# A helical minibinder against a DUF2478 protein

A tyrosine near the end of a short helix marks this site on the DUF2478 domain-containing protein from Aliiroseovarius crassostreae. A neighbouring helix offers a glycine and a leucine, and charged side chains lie around the rim.

Target sequence: MKLAYVIAPGRGKTNELLAGVADALGERGLRLAGTVQLDTERAEEFHCDMDVLVLPDGPKIRISQYLGANARGCKLNPEALEMAVAATETQITKGADLLIVNKFGKQEAEGRGFRHAVGEALSRDIPAIIGVAGTTVDAFLDYVGDAEELPPEPDALLSWALEATGQTK

Starting binder, 77 residues: QNYTRRERLMKLKVAYTMVMDQYKDMDSGRVSGEPAQRQLAPLLEGFRRAARLQQTEDELQRARDYLAEIEAAAAQQ

The predicted pose of the binder on its target:
Amino acid sequence: MKLAYVIAPGRGKTNELLAGVADALGERGLRLAGTVQLDTERAEEFHCDMDVLVLPDGPKIRISQYLGANARGCKLNPEALEMAVAATETQITKGADLLIVNKFGKQEAEGRGFRHAVGEALSRDIPAIIGVAGTTVDAFLDYVGDAEELPPEPDALLSWALEATGQTK
Amino acid sequence: QNYTRRERLMKLKVAYTMVMDQYKDMDSGRVSGEPAQRQLAPLLEGFRRAARLQQTEDELQRARDYLAEIEAAAAQQ
Repeated sequence: MKLAYVIAPGRGKTNELLAGVADALGERGLRLAGTVQLDTERAEEFHCDMDVLVLPDGPKIRISQYLGANARGCKLNPEALEMAVAATETQITKGADLLIVNKFGKQEAEGRGFRHAVGEALSRDIPAIIGVAGTTVDAFLDYVGDAEELPPEPDALLSWALEATGQTK
Repeated sequence: QNYTRRERLMKLKVAYTMVMDQYKDMDSGRVSGEPAQRQLAPLLEGFRRAARLQQTEDELQRARDYLAEIEAAAAQQ
């Protein structure tokens, strides 16, 4: 069983890397579970569009909420996150070749979000690549015990994923 | 079947933590009643499977220590 994580210097970089792995493995017909974060094209006056695509083919779920000009701007929407988690857990139960979690962050460090889905994938020997926030990397490693840190580079992630899913000769 | 010691211990720790997370949610009231008990059963079975993978005396002792904590949490329900 194989588990890897990536800590990228910028949020957009990690999202791009993980979306690239998902695209490449999807083209090979692999069954994917989990989420990738989508970039919004729209100019954002309040920076409040955090959307995830639930693998393999949706749904697209907005996991942020705007709480008005008097609030601190954009916050995570816990109910929306739970919807993405539930859809991911359903896909894991149906069977998956690889789990991708775009972010193991504060919710996961606190015992919520994708924490359980990661544990379920590990118990089923499903390989996983996890995007980990720098502030929660210790909590992630405490949860899983050990994992392989990958350099934040497309070839490194794809090569690892192909080997972990048995797609190399 | 051919798990390394590291993989066996990882599976044990994660399975234990998933059980304890469920008990925390029950204690806080986030889940309750028959649905909570129904969710707990497969988590406990997952822990038992992980415990059966352990091989060395150190691994078995760790499994017993985790089981004792699970039993204590169950008794507080």

Every structure and binding outcome here is a computer prediction, not a measurement.

The binder lays its first helix across the site. Binder M10, V14, T17 and M18 cover a patch that includes target M1, G119, Y143 and V144, while binder R6, K11 and D21 form salt bridges with target D146, D125 and R115, respectively. Each step is made on the current lead and compared with it, beginning with the starting design.

## The first helix and the patch beneath it

Step 1 makes the replacement K11R in the first helix, and computed binding goes down. The lysine pairs with target D125 and hydrogen-bonds to the backbone of L122 and S123. Arginine keeps the salt bridge and the L122 bond but gives up S123. Both it and binder M10 now rest against target L122, which apparently does not make up the difference. K11 stays.

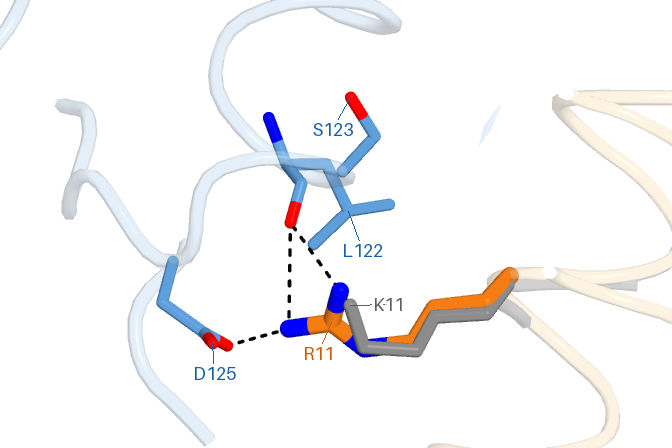
K11R beside target L122, S123 and D125, with the old side chain in gray, the new one in orange and target residues in blue. In every panel, a dashed line is a polar contact in that particular model; some don't hold up in repeat predictions, and the text doesn't count them.

Step 2 combines K13M and V14Q, and predicted binding is far weaker. In the current lead, K13 hydrogen-bonds to the backbone of target D142, and V14 covers target G119 and Y143. The variant cannot be placed reliably and is dropped. Methionine lacks a side-chain hydrogen-bond donor, and glutamine brings a polar amide to a largely nonpolar contact, so either could be responsible.

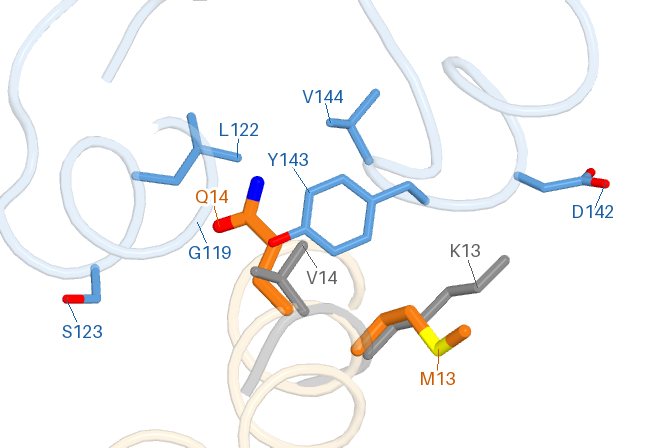
K13M and V14Q overlaid on the earlier pose, near target G119, L122, D142 and Y143.

Step 3, R6F with K13N, gives a large predicted loss. Phenylalanine cannot reproduce the salt bridge from binder R6 to target D146, and asparagine may be too short to reach the D142 backbone from position 13. With no dependable model of the complex, both explanations remain inferences. Neither replacement is kept.

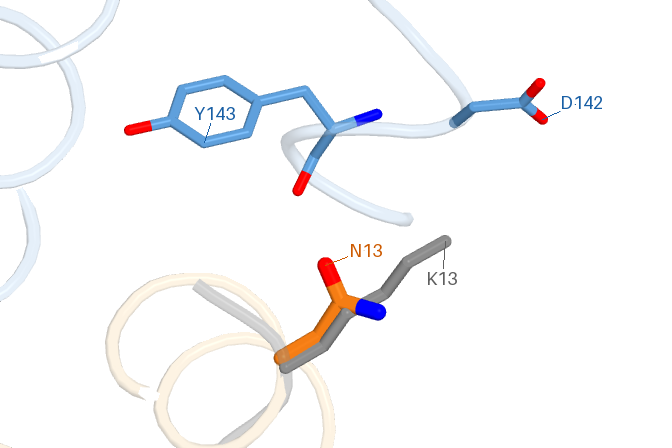
K13N superimposed on the earlier pose, with target D142 and Y143.

In step 4, M18T, the modelled interface deteriorates. The long, flexible methionine reaches from the first helix to target H116 and G119, whereas threonine only grazes H116 and Y143. Glycine has no side chain to meet the binder halfway, so this position probably needs reach. M18 remains.

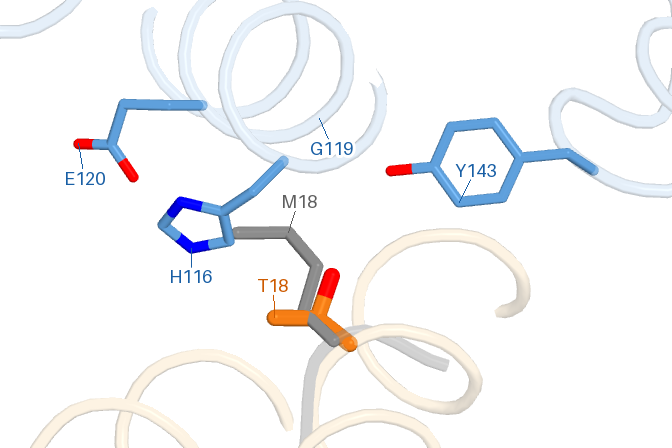
M18T with target H116, G119, E120 and Y143.

Step 5 pairs Y3W with M10F and is strongly disfavored by the calculation. Y3, in the binder's opening loop, lies against target D125 and hydrogen-bonds to it, while M10 fits against target M1 and V144. The variant's position is uncertain. Tryptophan changes the hydrogen-bonding geometry, and a rigid phenyl ring may not fit where methionine can bend. The current lead stands.

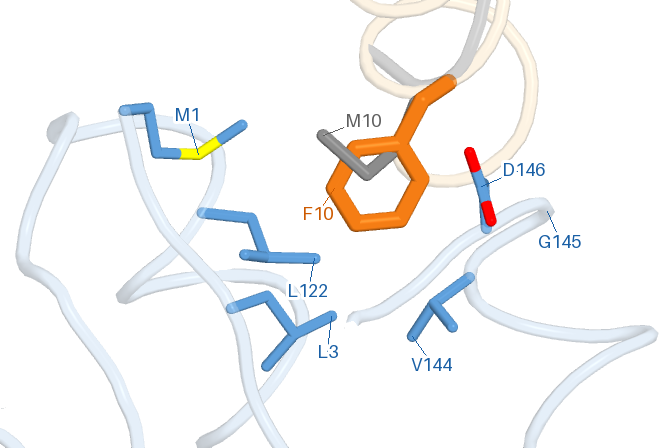
M10F overlaid on the earlier pose, among target M1, L3, L122 and V144.

With E7R and V14I in step 6, predicted binding is weaker. Binder E7 hydrogen-bonds to the backbone of target M1; arginine loses that bond and sits against target K2, bringing positive charges together. Isoleucine keeps the valine's contacts with target G119 and Y143 and adds L122 and V144. Repulsion may outweigh the extra packing, but the effects are not separated, and both replacements are set aside.

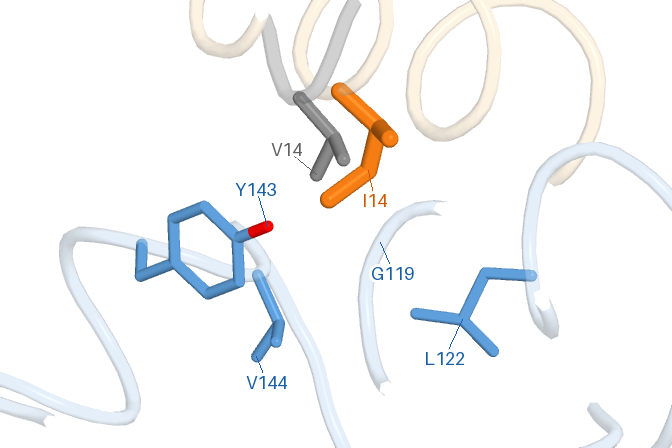
V14I with target G119, L122, Y143 and V144.

## The scaffold and the charged rim

Step 7 introduces A68R in the third helix, and computed binding is essentially unchanged. Neither side chain makes lasting contact with the target, which fits the result. Binder M10 and V14 pick up contact with target L122 without evident benefit, and A68 is retained.

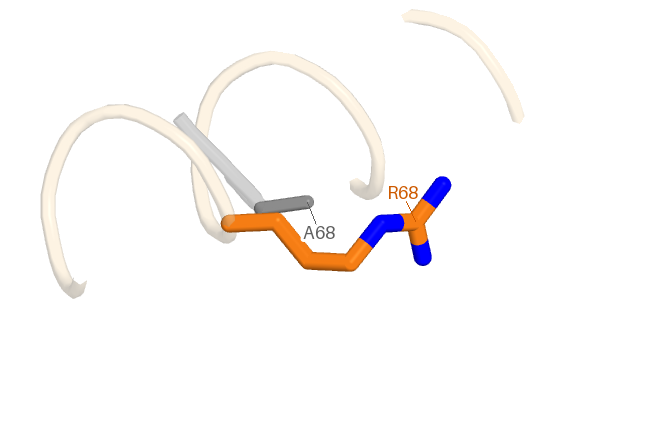
A68R on the binder, with no target residue near enough to be drawn.

Step 8 makes M18D and R30I, and computed binding goes down sharply. Isoleucine removes a positive charge from a binder loop near target R112, which in principle relieves repulsion. Aspartate, however, puts a short, charged group where methionine covers target H116 and G119. That cost would agree with step 4, though no trustworthy bound arrangement emerges to confirm it. The pair is discarded.

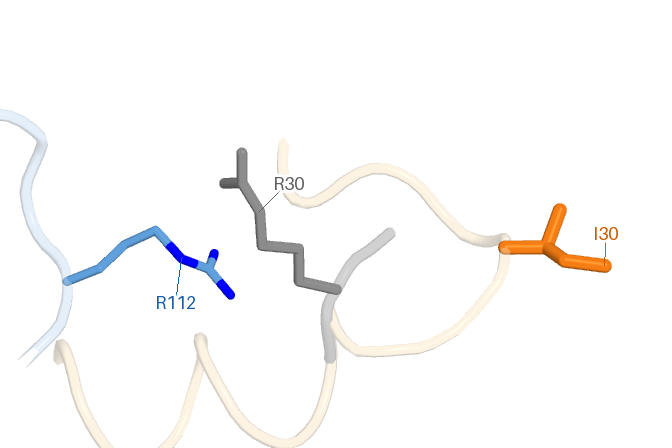
R30I superimposed on the earlier pose, beside target R112.

Step 9, R6L with D21R, brings a large predicted loss. The original residues form salt bridges toward opposite ends of the first helix, with target D146 and R115. Leucine has no charge to offer D146, and an arginine at position 21 would face another arginine. These changes plausibly explain why the variant finds no clear placement, and it is not kept.

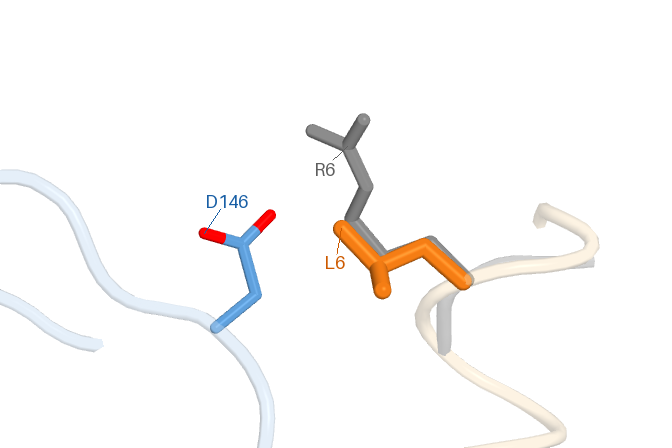
R6L overlaid on the earlier pose, beside target D146.

In step 10, R6K and M10F make predicted binding much weaker. Lysine preserves the charge facing target D146, but with less reach and fewer hydrogen-bond donors than arginine. Phenylalanine again replaces the methionine lying against target M1 and V144. M10F is a suspect here and in step 5, yet it is never tested alone, and the new contacts are unresolved. The current lead is unchanged.

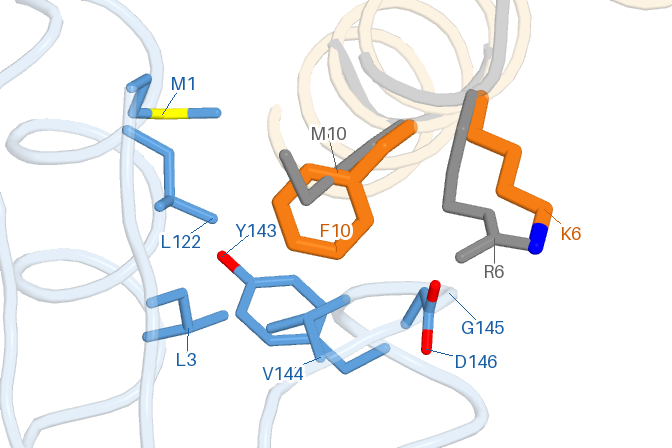
R6K and M10F laid over the earlier pose, near target M1, L3, L122, V144 and D146.

Step 11 joins Y3A to L43I, and the modelled interface deteriorates severely. Alanine removes the ring and hydroxyl available to meet target D125. Binder L43, in the second helix, only brushes target H116, so the tyrosine seems the likelier source of the loss. The variant's placement is too uncertain to tell, and neither replacement goes forward.

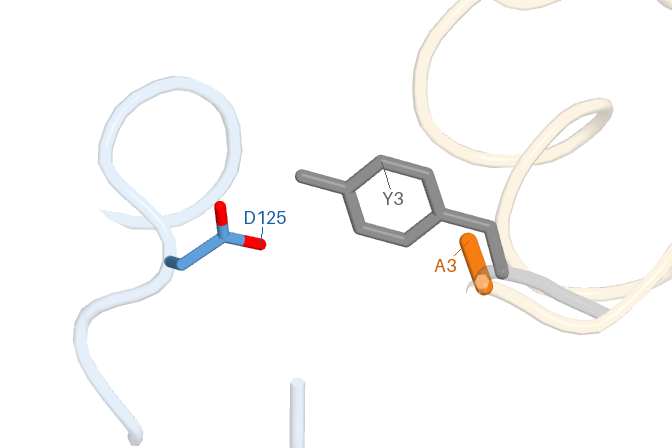
Y3A next to target D125.

Step 12 tests Y3M alone, and computed binding goes down. Methionine offers bulk but lacks tyrosine's aromatic ring and hydroxyl, and the complex again has no well-defined arrangement. This suggests that a nonpolar chain is not enough opposite target D125. Y3 stays.

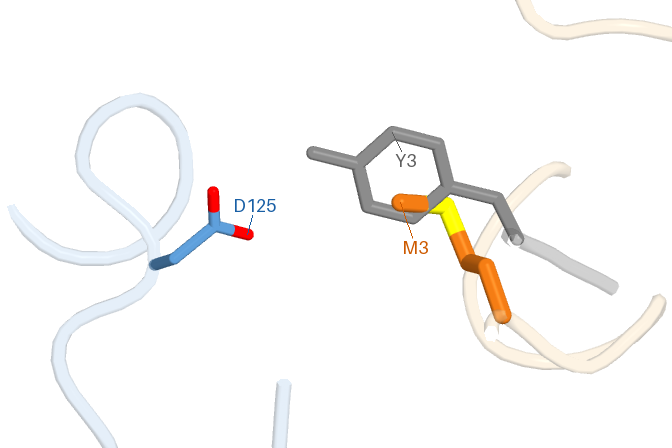
Y3M next to target D125.

## The target's helix ends and their surroundings

Step 13 makes K13H, and predicted binding is stronger. Histidine keeps the hydrogen bond to the backbone of target D142, while its packing shifts from D142 to V144 and G145. Nearby, binder T17 gains a bond to the backbone of target Y143, and binder V14 loses its contact with that tyrosine. A compact ring that can donate a hydrogen bond seems well suited to this helix end, where backbone carbonyls are typically exposed. The variant becomes the current lead.

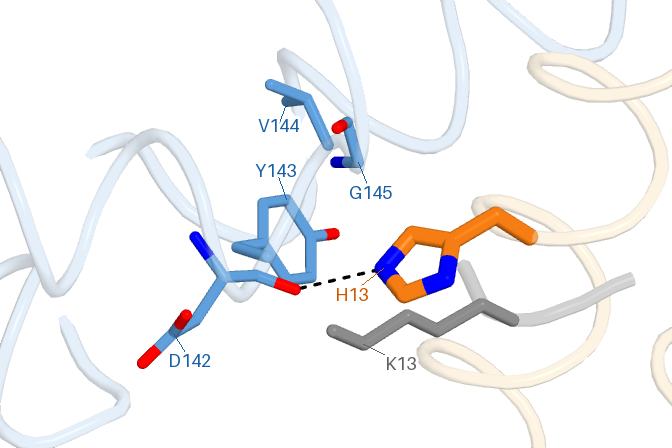
K13H with target D142, Y143, V144 and G145.

Step 14, R6H with D21S, is heavily disfavored by the calculation. In the current lead, R6 pairs with target D146, and D21 both lies against and pairs with target R115. A mostly neutral histidine and a small serine would be expected to lose those salt bridges, echoing step 9. The variant has no reliable bound position, and the K13H design remains the current lead.

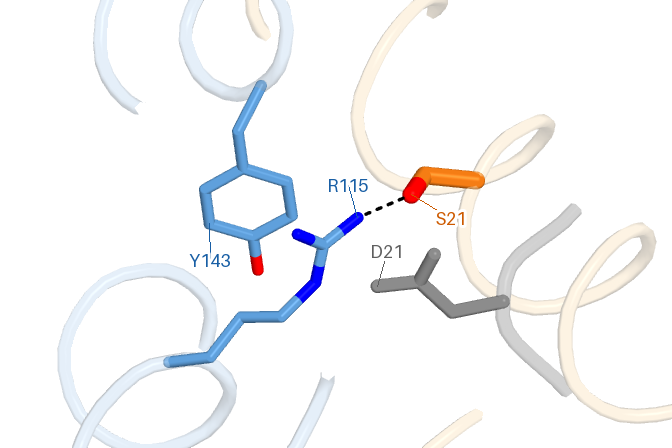
D21S with target R115 and Y143.

Step 15 introduces T17N and K24R, for a large predicted gain. Asparagine retains the threonine's packing and backbone hydrogen bond at target Y143 and adds a bond to the backbone of D142. Farther along the first helix, K24 has no persistent partner, and its replacement lies near the like charge of target R115. The amide's added bond is the more appealing explanation, although the step does not isolate it. Both replacements enter the current lead.

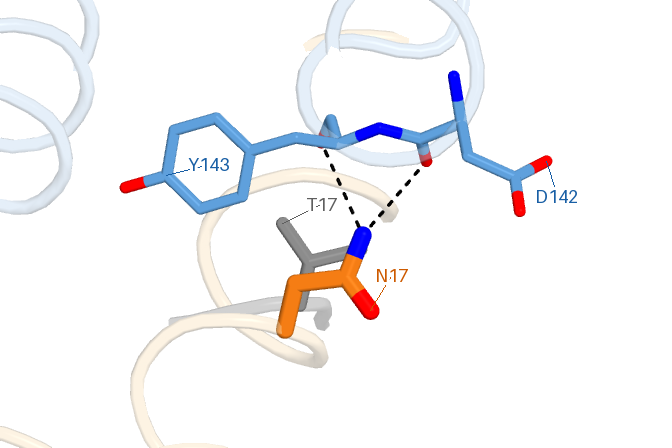
T17N with target D142 and Y143.

In step 16, K11R with G46I, the modelled interface improves. Isoleucine extends from the second helix onto target S123, where glycine makes no sustained contact. As in step 1, arginine keeps the links to target D125 and L122 and loses the bond to S123. Elsewhere, binder R6 and E7 gain bonds to the backbone of target A147 and K2, respectively, and M10 reaches target L122. Binder V14 parts from target G119, and M18 from H116.

Since K11R alone is a predicted loss in the starting design, I46 may compensate by covering S123. The background also differs now, so neither replacement can take sole credit. Both are kept.

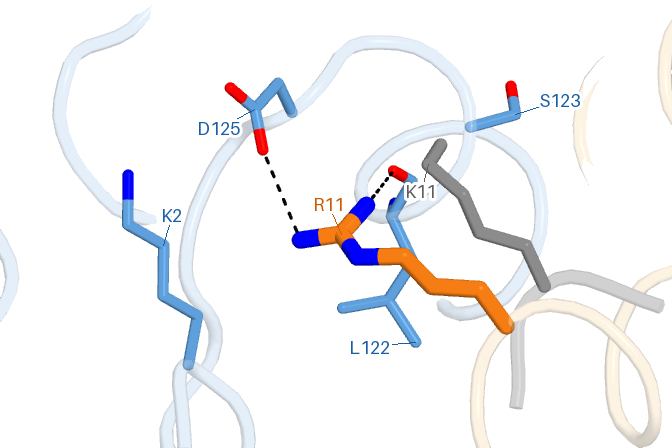
K11R with target K2, L122, S123 and D125.

## The interface as a whole

The best design overall carries K11R, K13H, T17N, K24R and G46I. Its predicted binding is far stronger than that of the start, and its interface is modelled with confidence.

Final sequence: QNYTRRERLMRLHVAYNMVMDQYRDMDSGRVSGEPAQRQLAPLLEIFRRAARLQQTEDELQRARDYLAEIEAAAAQQ

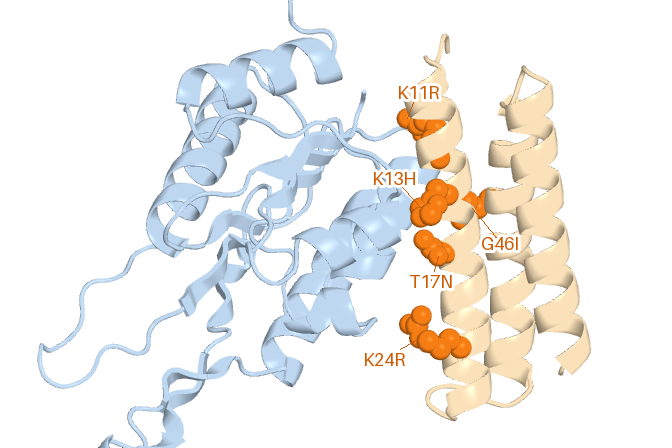
The whole final complex, with the target in pale blue, the binder in pale orange and side chains that differ from the start as orange spheres.

The predictions favor a binder helix with a nonpolar middle: flexible M10 against target M1, L3 and L122, small V14 against V144, and long M18 over G119. Beside these, they favor compact hydrogen-bond donors, H13 and N17, facing the target backbone at D142 and Y143. Only H13 shows its benefit as a lone replacement. N17 arrives in a favored pair, as does I46, which adds second-helix packing on target S123.

Around the rim, the calculation prefers tyrosine at binder position 3 for target D125, arginine at 6 for D146, and aspartate at 21 for R115. Position 11 stays positive opposite D125, with arginine disfavored alone but accepted alongside I46 in the later design.

The clearest changes to avoid are shortening M18 and giving up the tyrosine at position 3. On the less certain evidence of paired replacements, the predictions also disfavor removing the rim salt bridges, or placing an aromatic ring at 10, a polar side chain at 14, or a positive charge at 7 beside target K2.